# Fitting a minibinder to an Alteromonadales glucuronosyltransferase

A surface that mixes hydrocarbon with charged and polar groups poses a chemical problem: a binder must cover the oily patches without depriving their neighbours of water or hydrogen-bond partners. This site on a glucuronosyltransferase from Alteromonadales presented such a mixture to a 71-residue minibinder, which met it with two helices and a connecting loop.

Target sequence: MKVLVTVGAQLPFKRLIEAISDINKSLSLDVFAQVGEDSNTYDGIQVIDFLSSNEYKAKLEWCDIVIAHAGMGTIIQCLELNKKLIVVPRLARFGEHRNDHQLDTISRFEPLTSSTSLMRVCRDLEDLEQTFEEIEKLSETNDFFTTEKEKDTESLGLYIKKMIDDEV

Starting binder: HPPSKKARRRFKQAVRNSIDLYEFVAENPEEFVDFPGGDDDEEEAERLLLRRVLRFLLRVLLREFRKLAAQ

In silico complex, binder last:
Amino acid sequence: MKVLVTVGAQLPFKRLIEAISDINKSLSLDVFAQVGEDSNTYDGIQVIDFLSSNEYKAKLEWCDIVIAHAGMGTIIQCLELNKKLIVVPRLARFGEHRNDHQLDTISRFEPLTSSTSLMRVCRDLEDLEQTFEEIEKLSETNDFFTTEKEKDTESLGLYIKKMIDDEV
Amino acid sequence: HPPSKKARRRFKQAVRNSIDLYEFVAENPEEFVDFPGGDDDEEEAERLLLRRVLRFLLRVLLREFRKLAAQ
């Protein structure tokens, strides 16, 4: 099982990387972790500070599961690619972000993704191993998005316009 | 066949949630640039992020619209 971990270009997310290293002692996963500016060594996982756009794309294609901070672009890209995704928010109380903005990101995504089974939010890292075991069992045939068709887009636009013009 | 009242309400809520997400990002897009490569062109990264958010929201709304039409 191949796992891509990414934390973006911001502060390190050591609490996440340590938790992944810990669960990998029993799970023996093939983990590649983009960790930002973090000089620590983590047992059993390969780490890199940053990835080029091409390297990131290659790792997204390589992996079976993504574990990521709650970054807007990361979540969107994984959902668009139908990747199994575990989202872990940075928390201000651990100095991982200046505020709890990533919790706000999650709260806005959850209503939009409630029909997909490919994303899990892991708010407490004590649950990370269980969350991983749950997502590993999911079928990758669940497609969050369907192919766009031009006439469907036109019909959507007309319906939205009608809905806006009507008082509710 | 016209969609049910429940289906129309669900779709309207999806539109409201989509606007809420877009406004959340658009007010301070620099706070959401999270590409793991440390890109130097922040202004272009912000524009790419907003385009990606809009494309994502269009696809969410198309999915919800198709559910509406399937009623």

All structures and effects on binding were computed from predictions of the interface, not measured. Each trial made one or more replacements in the binder, starting from the best design so far.

## Contacts along the helices

Trial 1 made the replacement L62I in the second helix, where leucine lay against target E148, D152 and L156. With this replacement, affinity was predicted to hold about steady, and leucine stayed. Isoleucine retained only target E148, suggesting that the other contacts at this position contributed little.

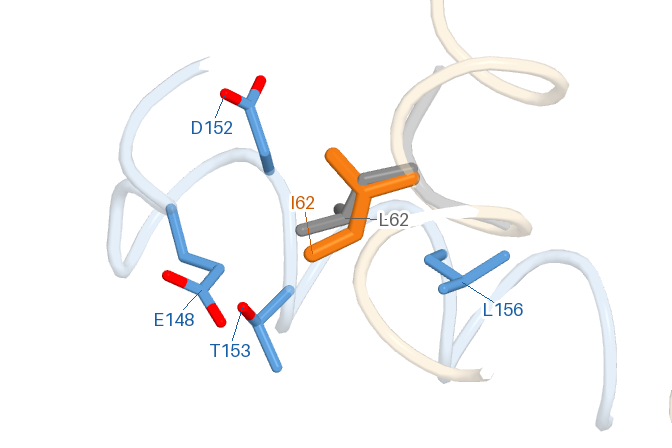
L62I near target E148, D152 and L156, with the old side chain gray, the new one orange and target residues blue. Only one of the repeated predictions is pictured each time, with dashes for its possible hydrogen bonds; the discussion ignores those that don't recur across predictions.

Trial 2 tested K12S in the first helix, where lysine rested against target M163. Modelled in complex with the target, the variant seemed no different as a binder and was set aside. Serine only grazed that methionine, so the packing offered by lysine's long stem was probably dispensable.

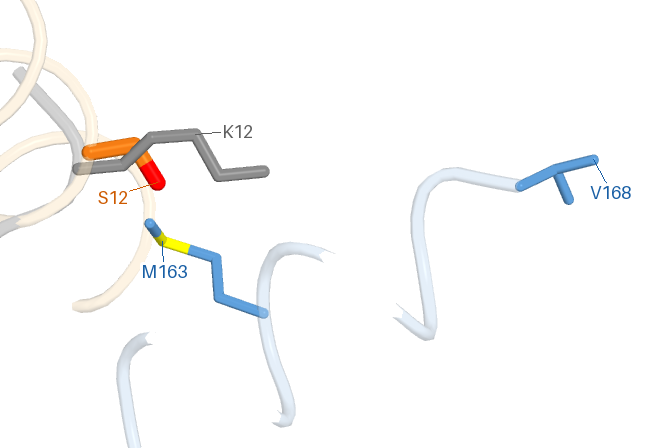
K12S beside target M163 and V168.

Trial 3 introduced L21K at a leucine nestled among target M72, F109 and L112. After this replacement, predicted affinity was far lower, and leucine was retained. The variant could not be placed confidently, leaving no new contacts to interpret. A likely cause was the cost of moving a charged amine out of water and into hydrophobic surroundings.

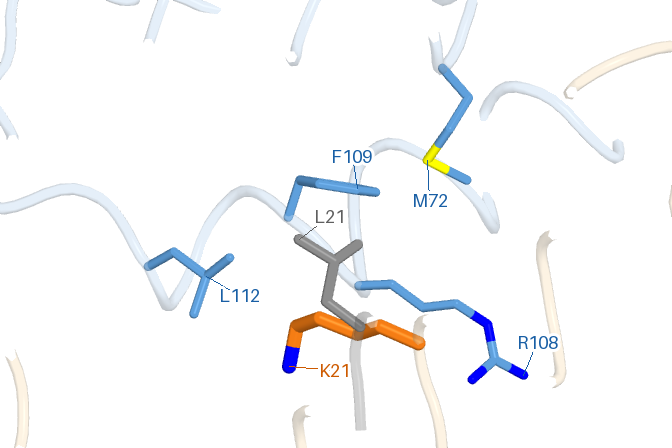
L21K with target M72, R108, F109 and L112.

## The first helix and adjoining loop

Trial 4 combined N17R/D34N. Binder N17 touched target L112, while D34, in the loop, met target H69 and G71 and hydrogen-bonded to T74 and the M72 backbone. Judged against the best design so far, the pair left predicted binding about the same and was not kept. Arginine reached target P111, and asparagine made only glancing contacts. Either the aspartate's hydrogen bonds added little or the replacements offset each other.

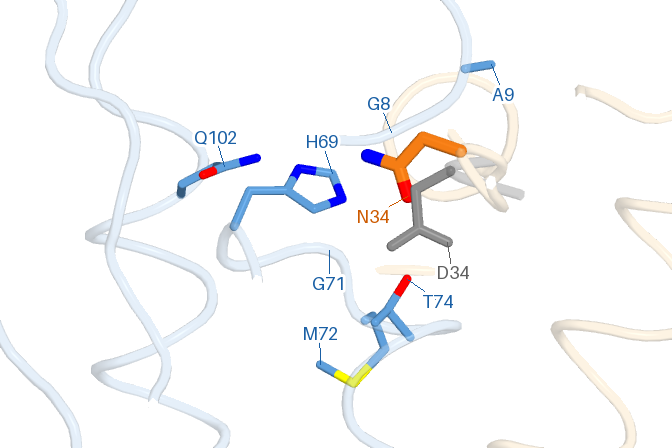
D34N among target H69, G71, M72 and T74.

Trial 5 tried V25A, shortening a first-helix side chain that touched target M72. With alanine there, affinity was expected to rise, and V25A was carried forward. Alanine still touched the methionine, while binder N17 gained contact with target P111, binder N28 met target H101, and binder R59 formed a salt bridge with target E80. The smaller side chain may have let the binder settle more comfortably against the surface.

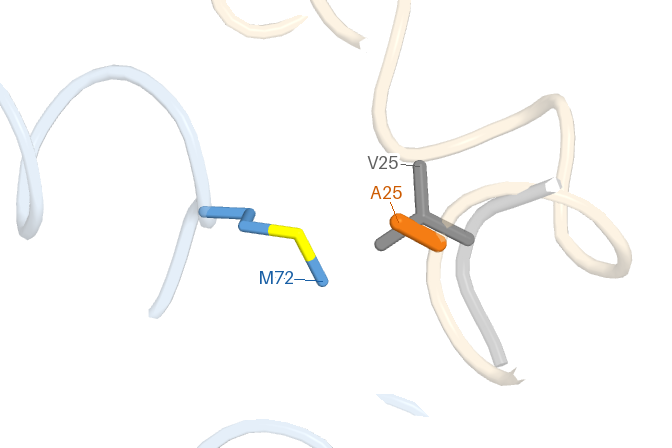
V25A beside target M72.

Trial 6 paired R16K/F24E. Binder R16 had no consistent partner, whereas F24 lay across target M72, H101, D104, T105 and R108. The modelled variant appeared a far weaker binder and was discarded. Lysine also found no partner; glutamate hydrogen-bonded to target H101 and T105 and formed a salt bridge with R108. Polar bonds must repay the cost of shedding water, and these probably could not replace the ring's broad packing, although F24E was not tested alone.

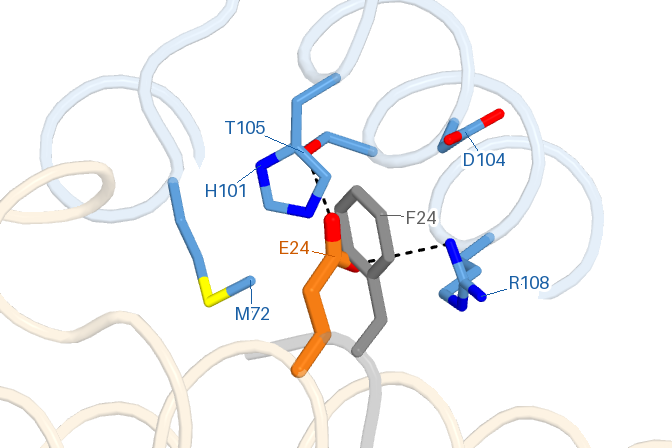
F24E with target M72, H101, D104, T105 and R108.

## The face of the second helix

Trial 7 reversed a charge with R66E. Arginine had hydrogen-bonded to target T146 and the T147 backbone and formed a salt bridge with D152. After the reversal, computed affinity was about the same, so arginine stayed. Glutamate instead lay against target K151. A flexible side chain finding another neighbour may explain the tolerance.

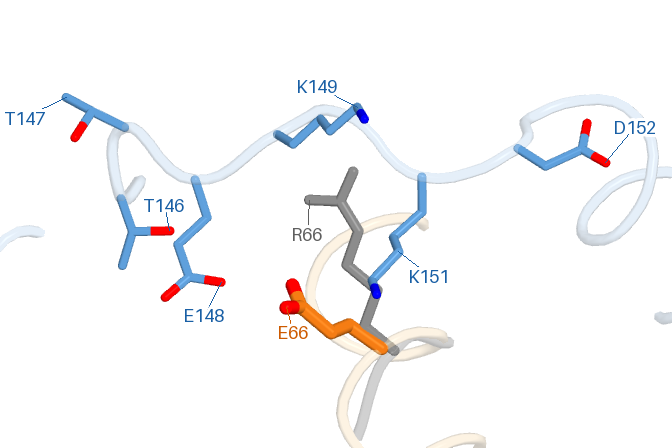
R66E near target T146, T147, K151 and D152.

Trial 8 enlarged a valine touching target I76 through V53I. Compared with the best design so far, it brought no clear change in predicted binding and was not adopted. Isoleucine reached target M72 as well as I76, but binder R59 lost its salt bridge and binder G37 its backbone hydrogen bond. Gains and losses may have cancelled.

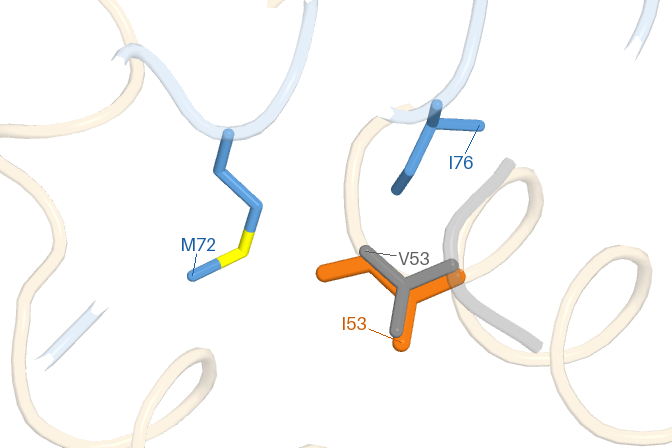
V53I beside target M72 and I76.

## The loop and the start of the first helix

Trial 9 introduced P36K/G37E in the loop. Proline touched target Q34 and Y56, and both old residues made backbone hydrogen bonds with target L51. With this pair, the binder's affinity was predicted to rise, and both replacements were carried forward.

Both new side chains merely brushed target Q10, with lysine also grazing F50, so the local contacts did not explain the gain. Elsewhere, binder R52 acquired a salt bridge with target E80. Proline restricts a backbone and glycine frees it, so replacing both may have reshaped the loop to suit the rest of the interface. Neither could be credited alone.

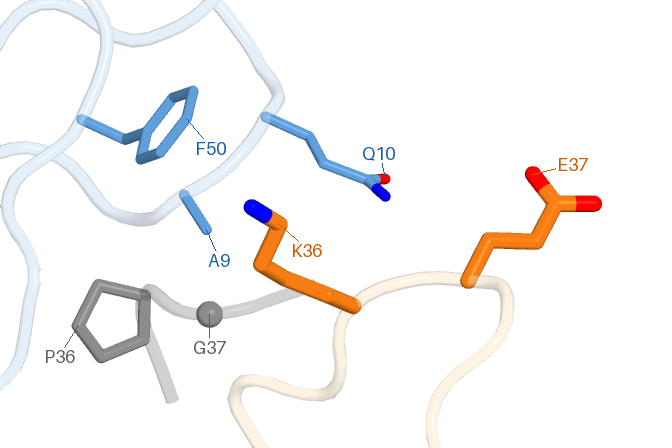
P36K/G37E near target A9, Q10 and F50, with the old binder laid onto the new pose.

Trial 10 tested R8Q/F35Y, at residues that only skimmed target Y159 and Q10, respectively. In the modelled complex, the variant seemed to bind about equally well, and it was set aside. Glutamine still skimmed target Y159, and tyrosine grazed A9. Exchanging one faint contact for another presumably put little at stake.

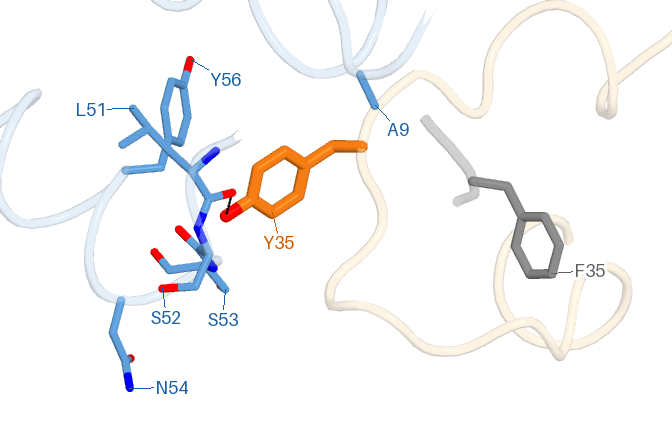
F35Y near target A9, S53 and Y56, with the old binder laid onto the new pose.

Trial 11 made K12R, where lysine now touched target M163 and formed a salt bridge with E167. After the replacement, predicted affinity was essentially unchanged, and lysine remained. Arginine preserved both interactions and added packing against target E167. Together with the serine result, this suggested a tolerant position.

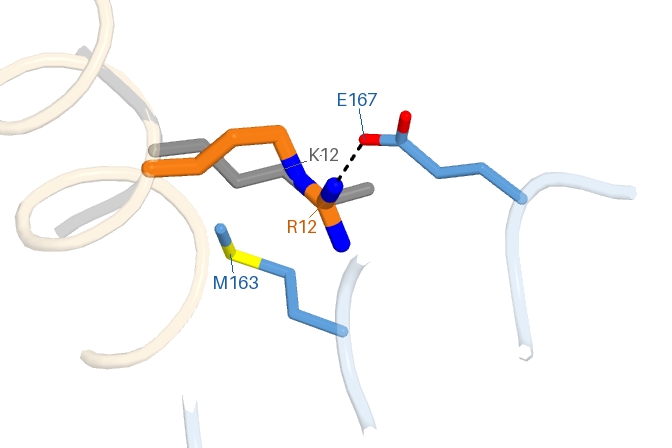
K12R beside target M163 and E167.

## The central hydrophobic patch and its borders

Trial 12 introduced F56L in the second helix, where the ring contacted target I76, L79, F109 and F145. Relative to the best design so far, it diminished predicted binding and was dropped. Leucine touched only target L79 and F144, and binder R59 lost its salt bridge. Hydrophobicity alone was apparently insufficient; this patch seemed to suit a broader side chain.

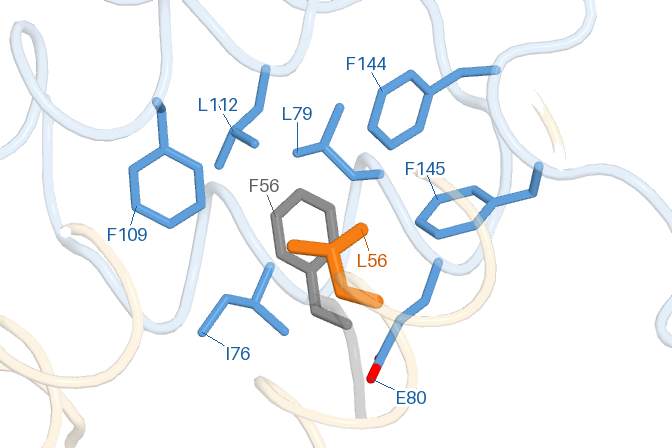
F56L among target I76, L79, F109, F144 and F145.

Trial 13 combined E31D/F35Y. Binder E31 touched and hydrogen-bonded to target H101, while binder F35 grazed target Q10. With both replacements, affinity was expected to fall, and neither was kept. Aspartate maintained the histidine interactions and tyrosine met target S53 and Y56, so these contacts offered no clear explanation. F35Y had been tolerated alongside R8Q, which cast some suspicion on the shorter acid.

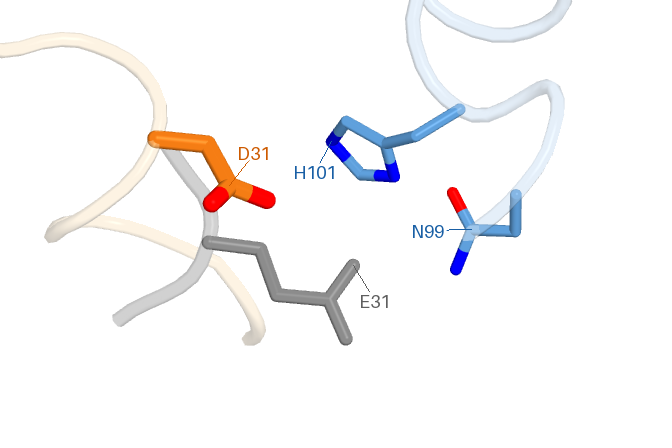
E31D beside target N99 and H101.

Trial 14 replaced two rings through F24G/F56M. Binder F24 covered target M72 and the stretch from H101 to R108; binder F56 met target I76, L79, F109 and F145. Modelled with the target, the variant seemed a much weaker binder and was rejected. Glycine made no lasting contact, whereas methionine reached target I76, F109, F144 and F145. Lost aromatic packing and glycine's tendency to loosen helices were plausible causes, though their shares could not be separated.

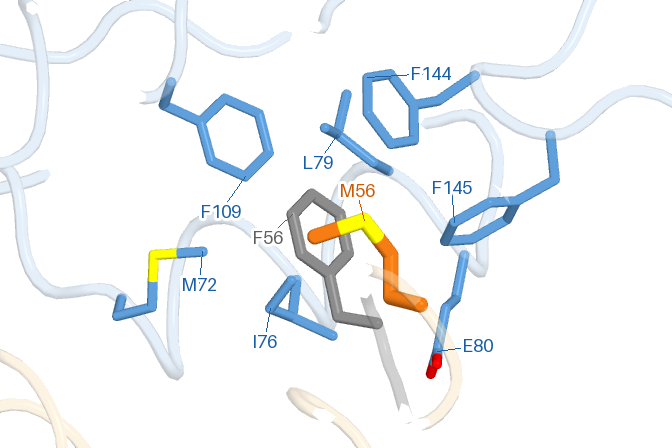
F56M among target I76, L79, F109, F144 and F145.

Trial 15 tried N17S at an asparagine touching target P111 and L112. Afterwards, computed affinity was about the same, and asparagine stayed. Serine kept contact with target L112 alone, suggesting that reaching the neighbouring proline was optional.

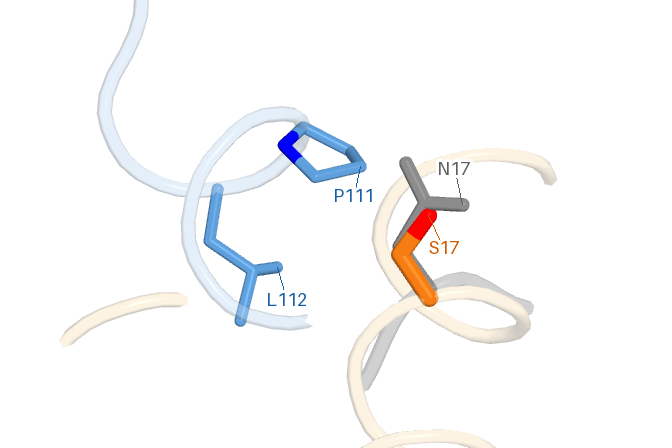
N17S beside target P111 and L112.

Trial 16 paired A25L/D34F. Alanine touched target M72, and aspartate now hydrogen-bonded to the backbone of target A9. Judged against the best design so far, the pair greatly diminished predicted binding and was discarded. Leucine still met target M72, but binder F32 lost that contact, and the new phenylalanine found no stable partner. Crowding at binder position 25 would fit the earlier preference for alanine over valine, although the loop replacement could also have been responsible.

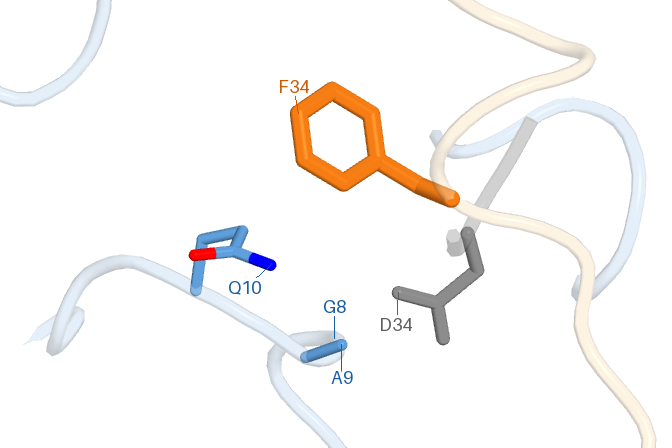
D34F near target G8, A9 and Q10.

## Charged residues around the site

Trial 17 tested D20M/R66V. Aspartate lightly touched target R108, while arginine hydrogen-bonded to target T146 and paired with D152. With these replacements, affinity was predicted to fall, and they were not retained. Methionine still only grazed target R108, and valine met E150. The binder shifted, and its F11 lost contact with target L156, Y159 and I160. Since R66E had been tolerated, this displacement seemed a likelier cause than the loss of arginine's bonds alone.

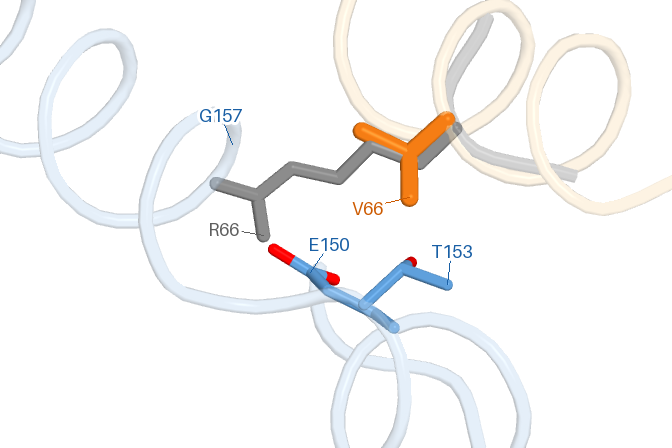
R66V near target E150, T153 and G157, with the old binder laid onto the new pose.

Trial 18 combined E31D/L57M. Glutamate lay against and hydrogen-bonded to target H101, and leucine brushed target L112. The variant appeared a weaker binder in the model and was set aside. Aspartate kept the hydrogen bond but lost the packing, and methionine had no consistent contact. Both pairs containing E31D had now fared worse, hinting that glutamate's extra reach mattered, though neither isolated it.

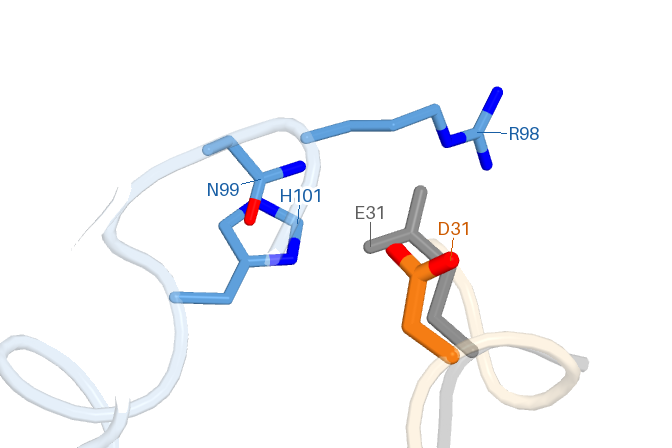
E31D near target R98, N99 and H101.

## The interface as a whole

The best design overall carried V25A/P36K/G37E. It was predicted to bind better than the starting binder, and its interface was modelled with confidence.

Final binder: HPPSKKARRRFKQAVRNSIDLYEFAAENPEEFVDFKEGDDDEEEAERLLLRRVLRFLLRVLLREFRKLAAQ

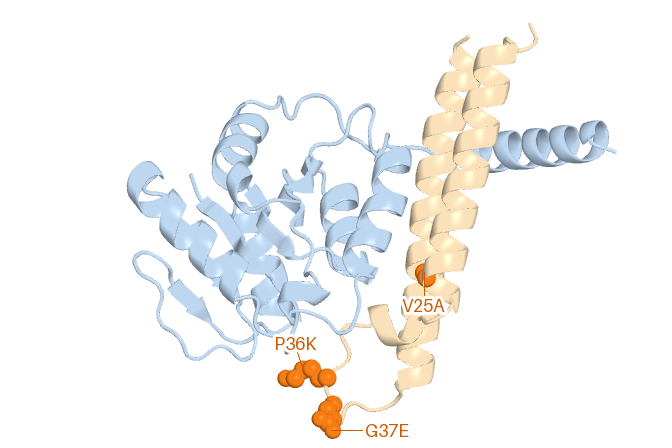
The final complex, with the target pale blue, the binder pale orange and the side chains of V25A/P36K/G37E as orange spheres.

The predictions favored a binder built around fitted hydrophobic contacts: leucine at position 21 against target F109 and L112, phenylalanine at 56 against target I76, L79, F109 and F145, and probably phenylalanine at 24 across target H101 to R108. Beside target M72, they favored a small alanine at binder position 25. In the loop, they preferred lysine and glutamate together at 36 and 37 and, less certainly, glutamate at 31.

Binder F11 and F65 covered the patch around target L156 and Y159, and binder R52, R55 and R59 paired with target E80, but none was tested by replacement. Binder positions 12, 17, 53 and 62 accepted the alternatives tried without predicted benefit.

The predictions argued against a positive charge at binder position 21 and against trading the ring at 56 for leucine. On the weaker evidence of paired replacements, they also discouraged removing the ring at 24, shortening the acid at 31, adding bulk at both 25 and 34, or making both 20 and 66 hydrophobic.